Student: The target is a GIY-YIG nuclease family protein from Thermomonas, possibly a single domain of it: MTDGWHLYLLRCRDGSLYAGIATDVERRFRQHAAGTGAKYTRSHPPECVLGSRAYPDRGSALRAECALKRQPKARKLGWLLDGADAAQAGASQPS

The starting binder is a nanobody, numbered sequentially along its chain: QVQLQESGGGLVQAGGSLRLSCAASGRTFSDYNIGWFRQAPGKEREFVTAIYGKGGTTNYADSVKGRFTISRDNAKNTAYLQMNSLKPEDTAVYYCAGWSPYYSSLNLRKAYWGQGTQVTVSS

Predicted structure:
């Protein structure tokens, strides 16, 4: 149930957004909040988890993270919540 | 299982105020994050504000910070969006959404969306 990889989105206190992947989003958020998570969140303290989505493996979660980062700030959460693109994130391409 | 119904939209002059409501039915809403999104004609849906968890942290888009306030009444299973100092740029269909911050089941998104309520701000 928690064996998969999750893409998550945080809101930081300064209004910025941070995206990452983890196998346990709640634990990862506690690490960010304690200052032991990432360089960015040490200088931009996290406020809350906005949302998350599960992926079958680390590779698909990483690809989804890249896609999320390309979204404008105002659309990141909506993109994450819509869910339809999760099924396509692992699709292989011949080239 | 959660059904969301927005209300309170309408026409208002620039500088005016409106209060939107999002009533939930079905399961208990207090375990979900509640948010408001909006979509202007020809644009993608964008984030406005959210309140996280039971009486928890709030989050605002930069464009509405200081003018909009989200709150929730868990006893009534309802969230509210107070919109003050409205501008023509705030004109949109406003959607209420509810979701879990931590995905608990494989292959399913858990966002629930209302049908939307129109807000029109005239200059």
């Amino acid at each position: 149930m928690t064996d998969g990889w999750h893409l998550y989105l945080l809101r930081c206190r300064d209004g910025s957004l941070y995206a990452g992947i983890a196998t346990d989003v709640e634990r990862r958020f506690r690490q960010h909040a304690a200052g032991t998570g990432a360089k960015y969140t040490r200088s931009h303290p996290p406020e809350c988890v906005l949302g998350s989505r599960a992926y079958p493996d680390r590779g698909s979660a990483l690809r989804a993270e890249c896609a999320l980062k390309r979204q404008p700030k105002a659309r990141k959460l909506g993109w994450l919540l819509d869910g339809a693109d999760a099924a396509q994130a692992g699709a292989s391409q011949p080239s | 299982q959660v059904q969301l119904q927005e209300s309170g939209g309408g026409l208002v002059q620039a500088g005016g105020s409106l209060r939107l409501s999002c009533a939930a039915s079905g399961r208990t809403f207090s375990d979900y994050n509640i948010g408001w999104f909006r979509q202007a004609p020809g644009k993608e849906r964008e984030f406005v504000t959210a309140i996280y968890g039971k009486g928890g942290t709030t989050n605002y888009a930069d464009s509405v910070k200081g003018r909009f306030t989200i709150s929730r009444d868990n006893a009534k299973n309802t969230a509210y969006l107070q919109m003050n100092s409205l501008k023509p740029e705030d004109t949109a269909v406003y959607y209420c959404a509810g979701w879990s911050p931590y995905y608990s089941s494989l292959n399913l998104r858990k966002a629930y969306w209302g049908q939307g309520t129109q807000v029109t701000v005239s200059s």

Where do they meet?

Tutor: The binder covers a stretch of target strand around Val49 and Leu50, along with a helix bearing Leu77 and Leu81. Its CDR2 and CDR3 loops meet the strand, while framework residues and part of CDR3 meet the helix. All structures and outcomes here are computed predictions, untested by experiment.

Student: What happens with Thr57 to Ile, in CDR2?

Tutor: Thr57 rests against the target's Glu47. The variant ranks about level with the parent sequence, the best design so far, and is not kept. Ile also reaches the target's Cys48, but that extra nonpolar contact brings no evident gain.

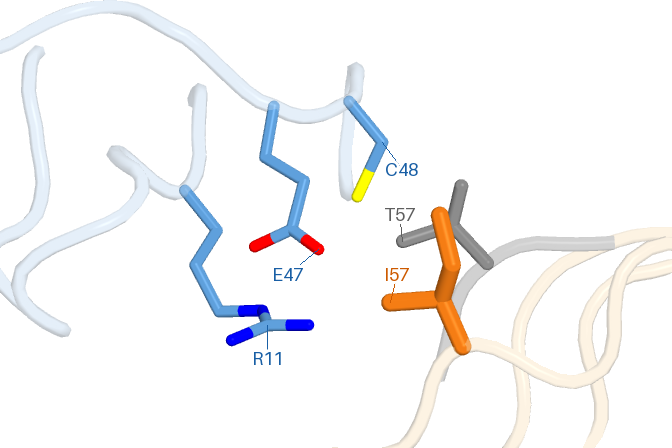
Thr57 to Ile near target Arg11, Glu47 and Cys48, with the old side chain gray, the new one orange and target residues blue. Only one of the repeated predictions is pictured each time, with dashes for its possible hydrogen bonds; the description keeps to bonds found in a majority of the models.

Student: And Trp99 to Tyr together with Tyr102 to Asp, both in CDR3?

Tutor: Trp99 hydrogen-bonds to the target's Leu50 backbone and lies against Leu77 and Leu81, while Tyr102 covers its Val25, Glu26 and Val49. The ranking is essentially unchanged, so the parent stays. In a shifted pose, Tyr99 keeps the hydrogen bond and the Leu81 contact, but Asp102 finds no lasting partner. The binder's Tyr103 now touches Val25, which may compensate.

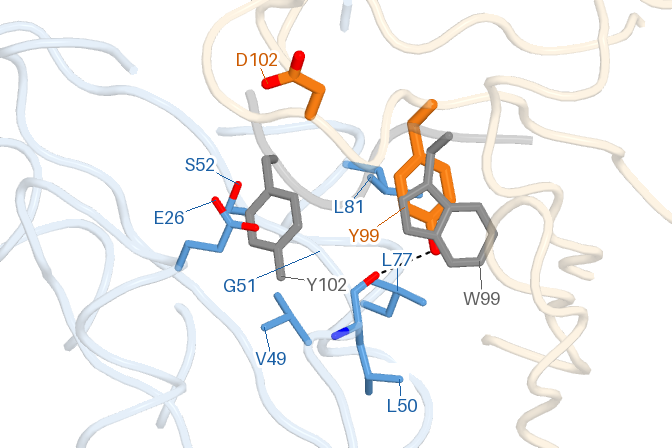
Trp99 to Tyr and Tyr102 to Asp, with target Glu26, Val49, Leu50, Leu77 and Leu81.

Student: What about Pro101 to Ser?

Tutor: This CDR3 proline touches the target's Val49, and its backbone hydrogen-bonds to Ser52. The variant ranks higher and becomes the parent sequence. Serine preserves both interactions and adds a hydrogen bond to the Val49 backbone. A small hydroxyl side chain probably suits the strand's edge, where backbone groups are available to bond.

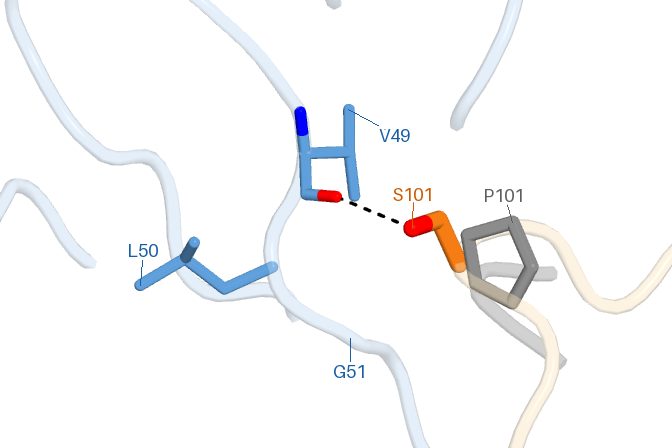
Pro101 to Ser beside target Val49, Leu50 and Gly51.

Student: How does Tyr52 to Phe with Arg109 to Ile fare?

Tutor: Tyr52, in CDR2, leans on the target's Leu50, and Arg109, in CDR3, only grazes Arg53. The pair ranks much like the parent and is set aside. Phe still meets Leu50, and Ile has no persistent contact, suggesting that neither the tyrosine hydroxyl nor the arginine charge is essential.

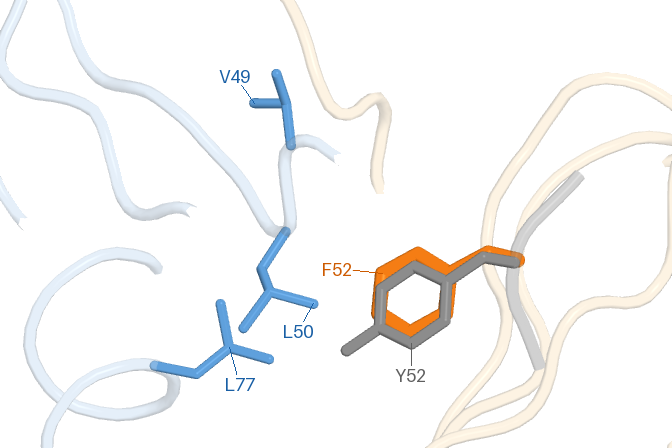
Tyr52 to Phe near target Val49, Leu50 and Leu77.

Student: Suppose we change Ser101 to Glu?

Tutor: Ser101 bonds to the target's Val49 backbone and Ser52. Glutamate ranks lower, so serine stays. The Ser52 bond survives, but the pose moves and both Glu101 and the binder's Tyr102 lose Val49. The longer, charged side chain probably fits poorly and cannot donate serine's hydrogen bond.

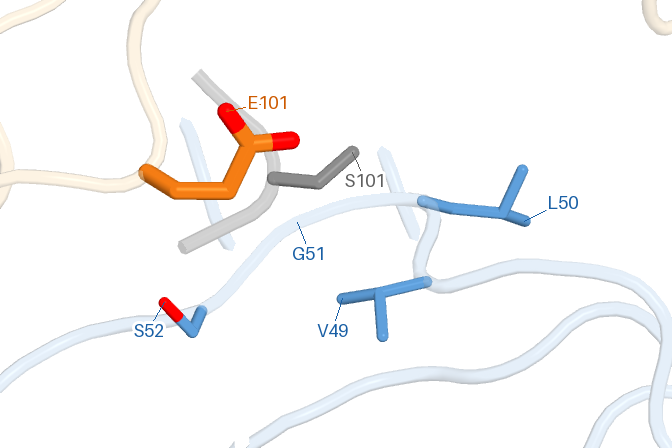
Ser101 to Glu along target Val49 through Ser52.

Student: What does Ala111 to Trp do?

Tutor: Ala111, late in CDR3, sits against the target's Leu81. This variant ranks below the parent and is dropped. Tryptophan adds contact with Arg53 and a hydrogen bond to the Leu81 backbone, yet the binder shifts. Making room for the ring may cost more than those contacts return.

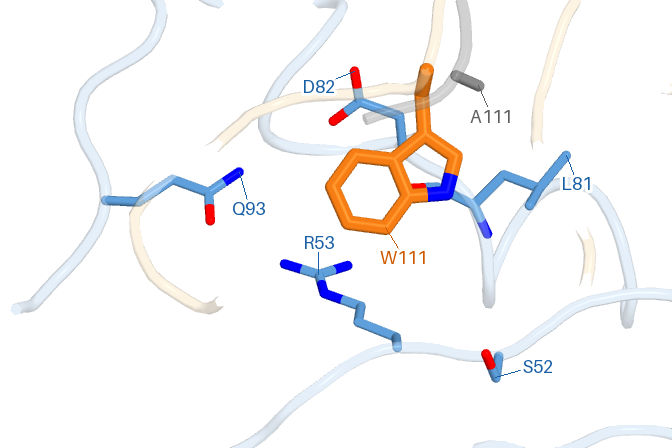
Ala111 to Trp near target Arg53, Leu81 and Asp82.

Student: And Leu106 to Phe combined with Leu108 to Glu?

Tutor: Neither CDR3 leucine touches the target consistently in this parent. The variant ranks far lower and is discarded. Its placement on the target is too uncertain to read contacts from. The mutations might disturb the loop's shape, but neither can be blamed individually.

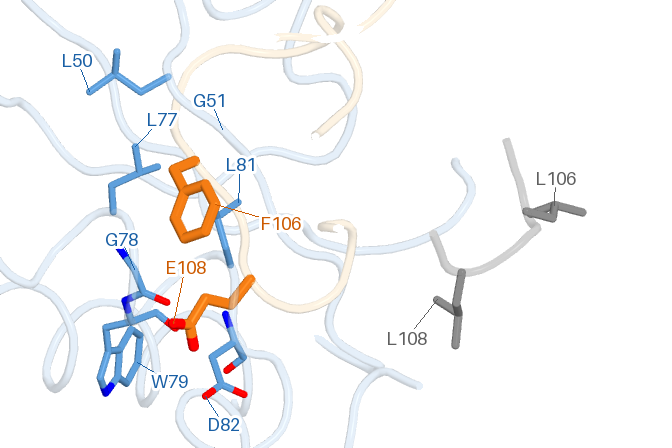
Leu106 to Phe and Leu108 to Glu, overlaid on the parent's pose, with target Leu50, Leu77 and Leu81.

Student: What about Thr57 to Ile paired with Lys110 to Asn?

Tutor: Here Thr57 just brushes the target's Arg11 and Glu47, while Lys110, in CDR3, lies against Arg53. Together they rank higher, and both enter the parent sequence. The pose adjusts: Ile57 meets Cys48, Asn110 touches Arg53 and Leu81, and the binder's Ser104 gains a hydrogen bond to the target's His6. Removing a positive charge beside Arg53 plausibly helps. Ile57 alone makes no difference in the starting design, but Asn110 is never tried alone, so the credit belongs to the pair.

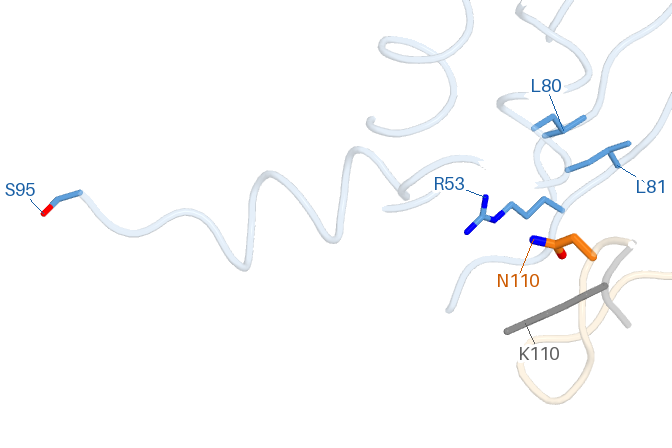
Lys110 to Asn near target Arg53, Leu80 and Leu81.

Student: How about Ser101 to Arg?

Tutor: Ser101 still bonds to the target's Val49 backbone and Ser52. Arginine ranks far lower and is rejected. It scarcely reaches Val49, both bonds vanish, and in the altered pose the binder's Ser104 loses His6. Since glutamate also ranks lower, length seems a likelier problem than the sign of the charge.

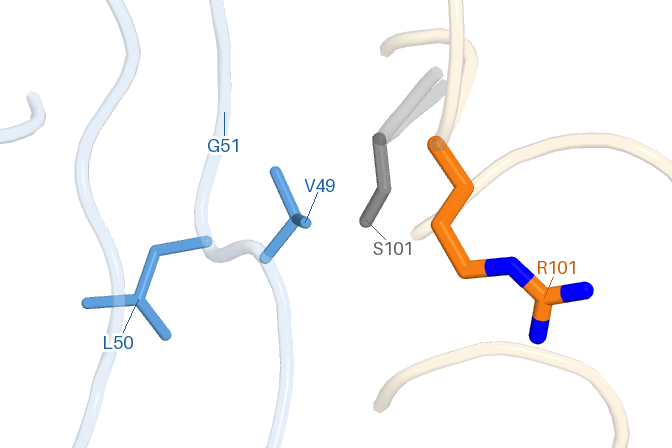
Ser101 to Arg beside target Val49, Leu50 and Gly51.

Student: And Leu108 to Lys?

Tutor: Leu108 has no regular partner on the target. The ranking holds about steady, and the parent is retained. Lysine finds no partner either, and a salt bridge from the binder's Glu44 to the target's Arg75 disappears without apparent cost.

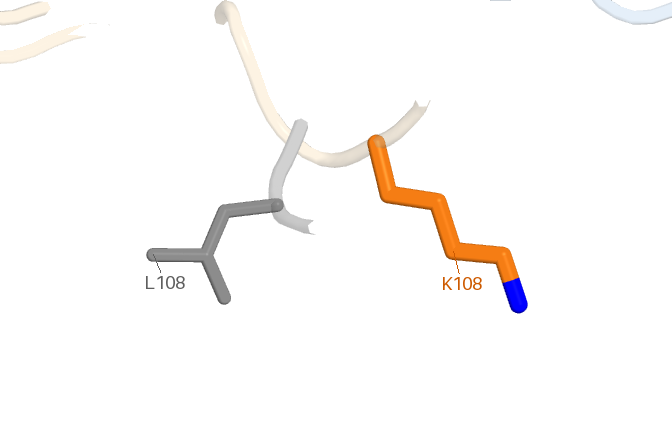
Leu108 to Lys, with no target residue close enough to draw.

Student: What comes of Ser100 to Phe?

Tutor: This CDR3 serine skims the target's Gly51 and Ser52. The variant ranks alongside the parent, which stays. Even the large ring only grazes Gly51, so the added bulk apparently finds little surface to use.

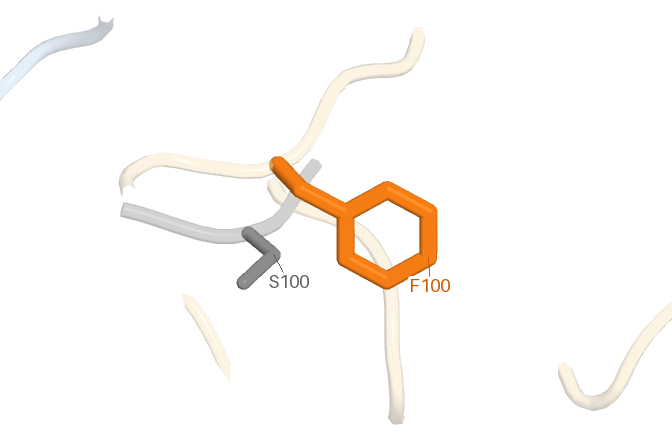
Ser100 to Phe, with no target residue near enough to show.

Student: And Tyr102 to Glu with Leu106 to Tyr?

Tutor: Tyr102 covers the target's Val25, Glu26 and Val49, and Leu106 now rests on Ala54, Tyr55 and Pro56. The pair ranks far below the parent and is not kept. Glu102 makes no stable contact, Tyr106 retains only Ala54, and the binder's Ser101 loses its bond to Ser52. Repulsion from Glu26 is possible, though Asp102 is tolerated in the earlier pair. Both variants with a ring at 106 fare badly, but each carries another mutation, so the cause remains open.

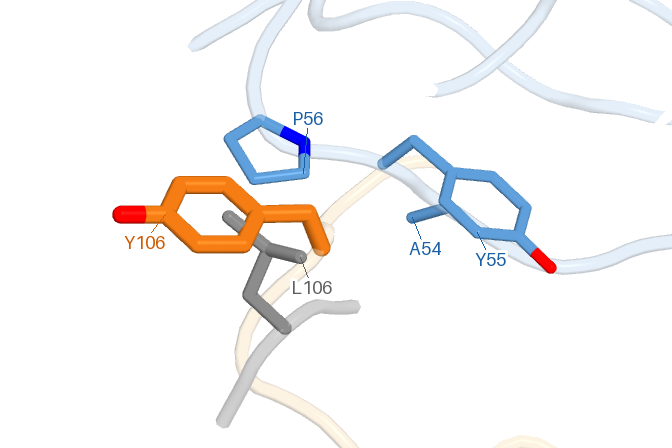
Leu106 to Tyr beside target Ala54, Tyr55 and Pro56.

Student: What if we revert Ser101 to Pro?

Tutor: Serine's side chain bonds to the target's Val49 backbone. The reversion ranks lower, leaving the parent as it is. Proline still touches Val49 and bonds to Ser52, but it has no hydroxyl. Losing that Val49 bond likely outweighs new contacts elsewhere, such as the binder's Asn33 bonding to the Leu50 backbone.

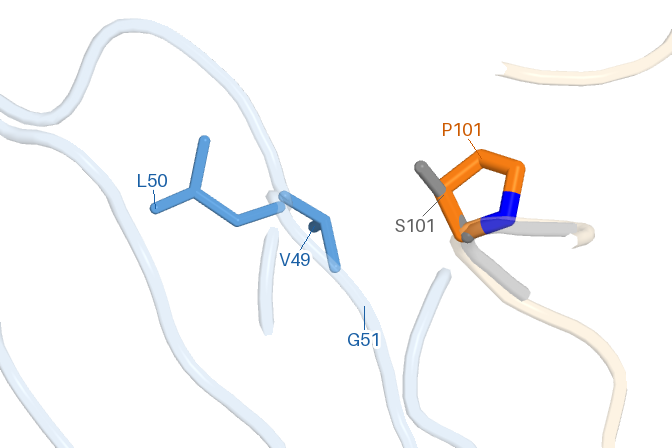
Ser101 to Pro near target Val49, Leu50 and Gly51.

Student: What about Tyr52 to Met?

Tutor: In this parent, Tyr52 contacts the target's Leu50. Methionine ranks far higher, giving a new parent sequence. It touches Cys48 as well as Leu50, and the binder's Asn59 also settles against Leu50. A flexible, nonpolar chain probably follows this surface better than a rigid ring, which would fit the lack of gain in the variant carrying Phe52.

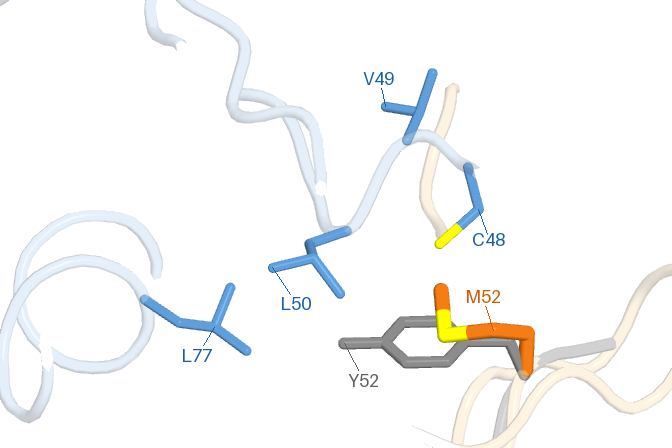
Tyr52 to Met with target Cys48, Val49, Leu50 and Leu77.

Student: How does Leu108 to Lys do in this background?

Tutor: Leu108 still lacks a steady contact. The variant ranks about the same, so leucine remains. Lysine again engages nothing consistently, suggesting that this position contributes little directly to the interface.

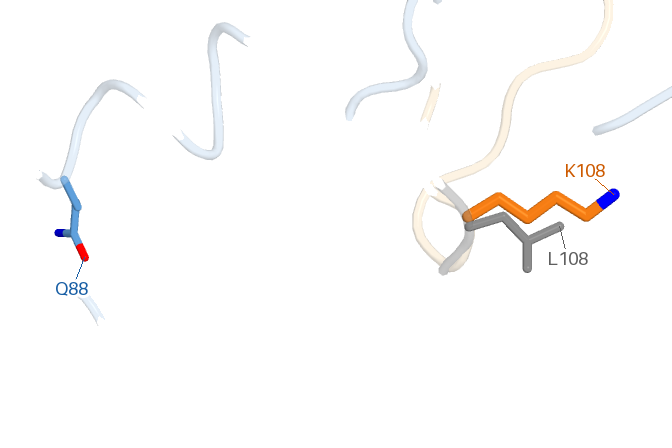
Leu108 to Lys near target Gln88.

Student: And Trp99 to Phe?

Tutor: Trp99 links the target's strand and helix, bonding to the Leu50 backbone while touching Leu77 and Leu81. With phenylalanine the design ranks far lower, and tryptophan stays. No reliable pose emerges, so any reason is an inference. Phe lacks a hydrogen-bond donor on its side chain, whereas the tyrosine tolerated in the earlier pair has one and keeps the Leu50 bond.

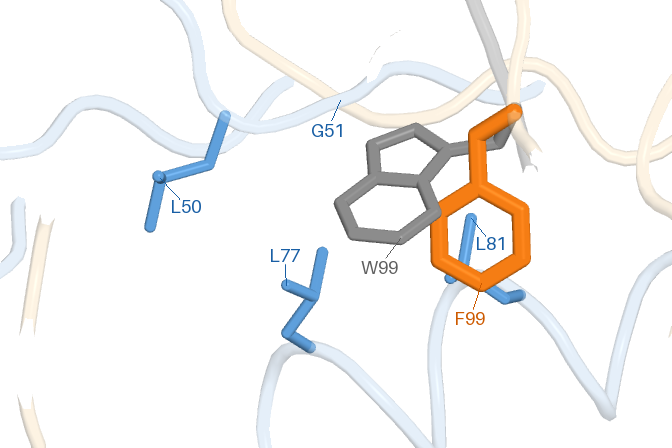
Trp99 to Phe, overlaid on the parent's pose, with target Leu50, Gly51, Leu77 and Leu81.

Student: What does Asn110 to Thr change?

Tutor: Asn110 lies against the target's Arg53. The two rank about equally, and asparagine is retained. Threonine touches Arg53 and Leu81, while the binder's Trp113 loses a hydrogen bond to the target's Asp82. Either small, neutral side chain seems acceptable.

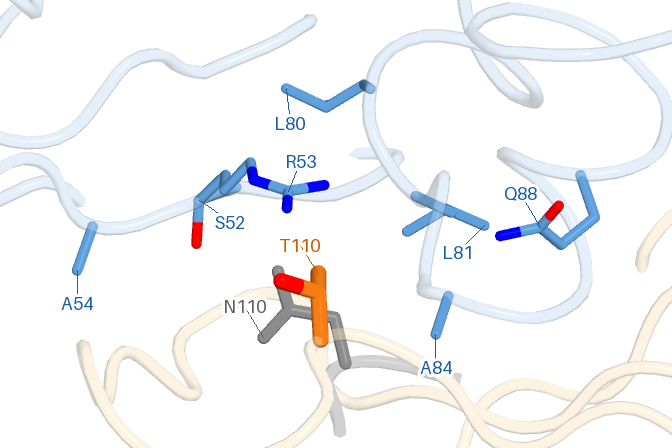
Asn110 to Thr near target Arg53, Leu80 and Leu81.

Student: And Ser101 to Pro with Met52 in place?

Tutor: Ser101 has the same bonds to the target's Val49 backbone and Ser52. Proline again ranks lower and is not adopted. It keeps backbone bonding to Ser52, and the binder's Tyr103 gains a bond to Glu26, but the Val49 hydrogen bond is gone. The repeated pattern suggests that this bond matters.

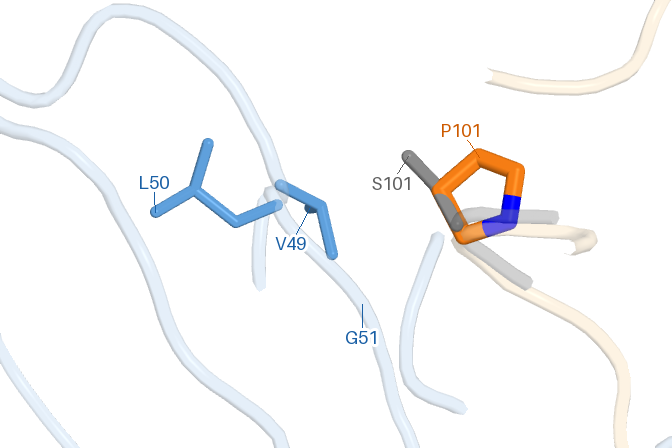
Ser101 to Pro alongside target Val49, Leu50 and Gly51.

Student: Which design is best overall?

Tutor: The one carrying Tyr52 to Met, Thr57 to Ile, Pro101 to Ser and Lys110 to Asn. It ranks far higher than the start, and its interface is predicted with confidence.

Its sequence is: QVQLQESGGGLVQAGGSLRLSCAASGRTFSDYNIGWFRQAPGKEREFVTAIMGKGGITNYADSVKGRFTISRDNAKNTAYLQMNSLKPEDTAVYYCAGWSSYYSSLNLRNAYWGQGTQVTVSS

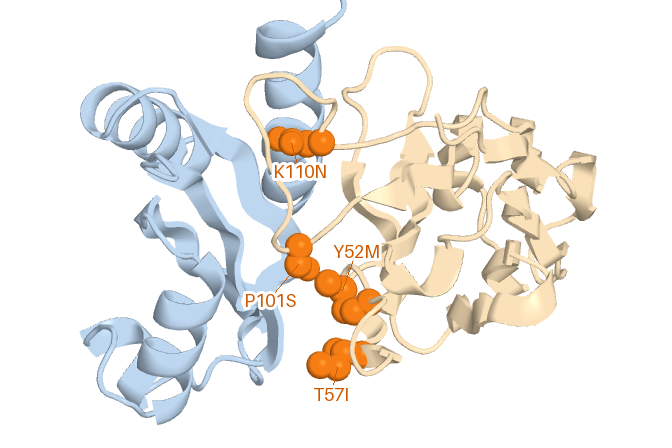
The whole final complex, with the target pale blue, the binder pale orange and side chains that differ from the start as orange spheres.

Student: So what does this target want from a binder?

Tutor: The predictions favor a close fit to the strand from Cys48 to Ser52, with hydrogen bonds to its backbone. That means a flexible, nonpolar methionine at binder position 52, a small serine at 101, and an aromatic hydrogen-bond donor at 99 that also reaches the helix. Ile57 by the target's Cys48 is favored in combination with a small, neutral residue at 110 by its Arg53.

Around these, the binder's Tyr102 and Leu106 cover the target's Val25 and Pro56 patches, though their separate value is unresolved. Framework Phe37 and Phe47 lie against the helix and are never varied. Positions 100 and 108 tolerate Phe and Lys respectively, without benefit.

The predictions disfavor proline or long, charged side chains at 101, phenylalanine at 99 and tryptophan at 111. They also argue against a ring at 106 combined with glutamate at 102 or 108. Extra contacts alone are a poor guide, since they seem to help only when the fit along the strand is preserved.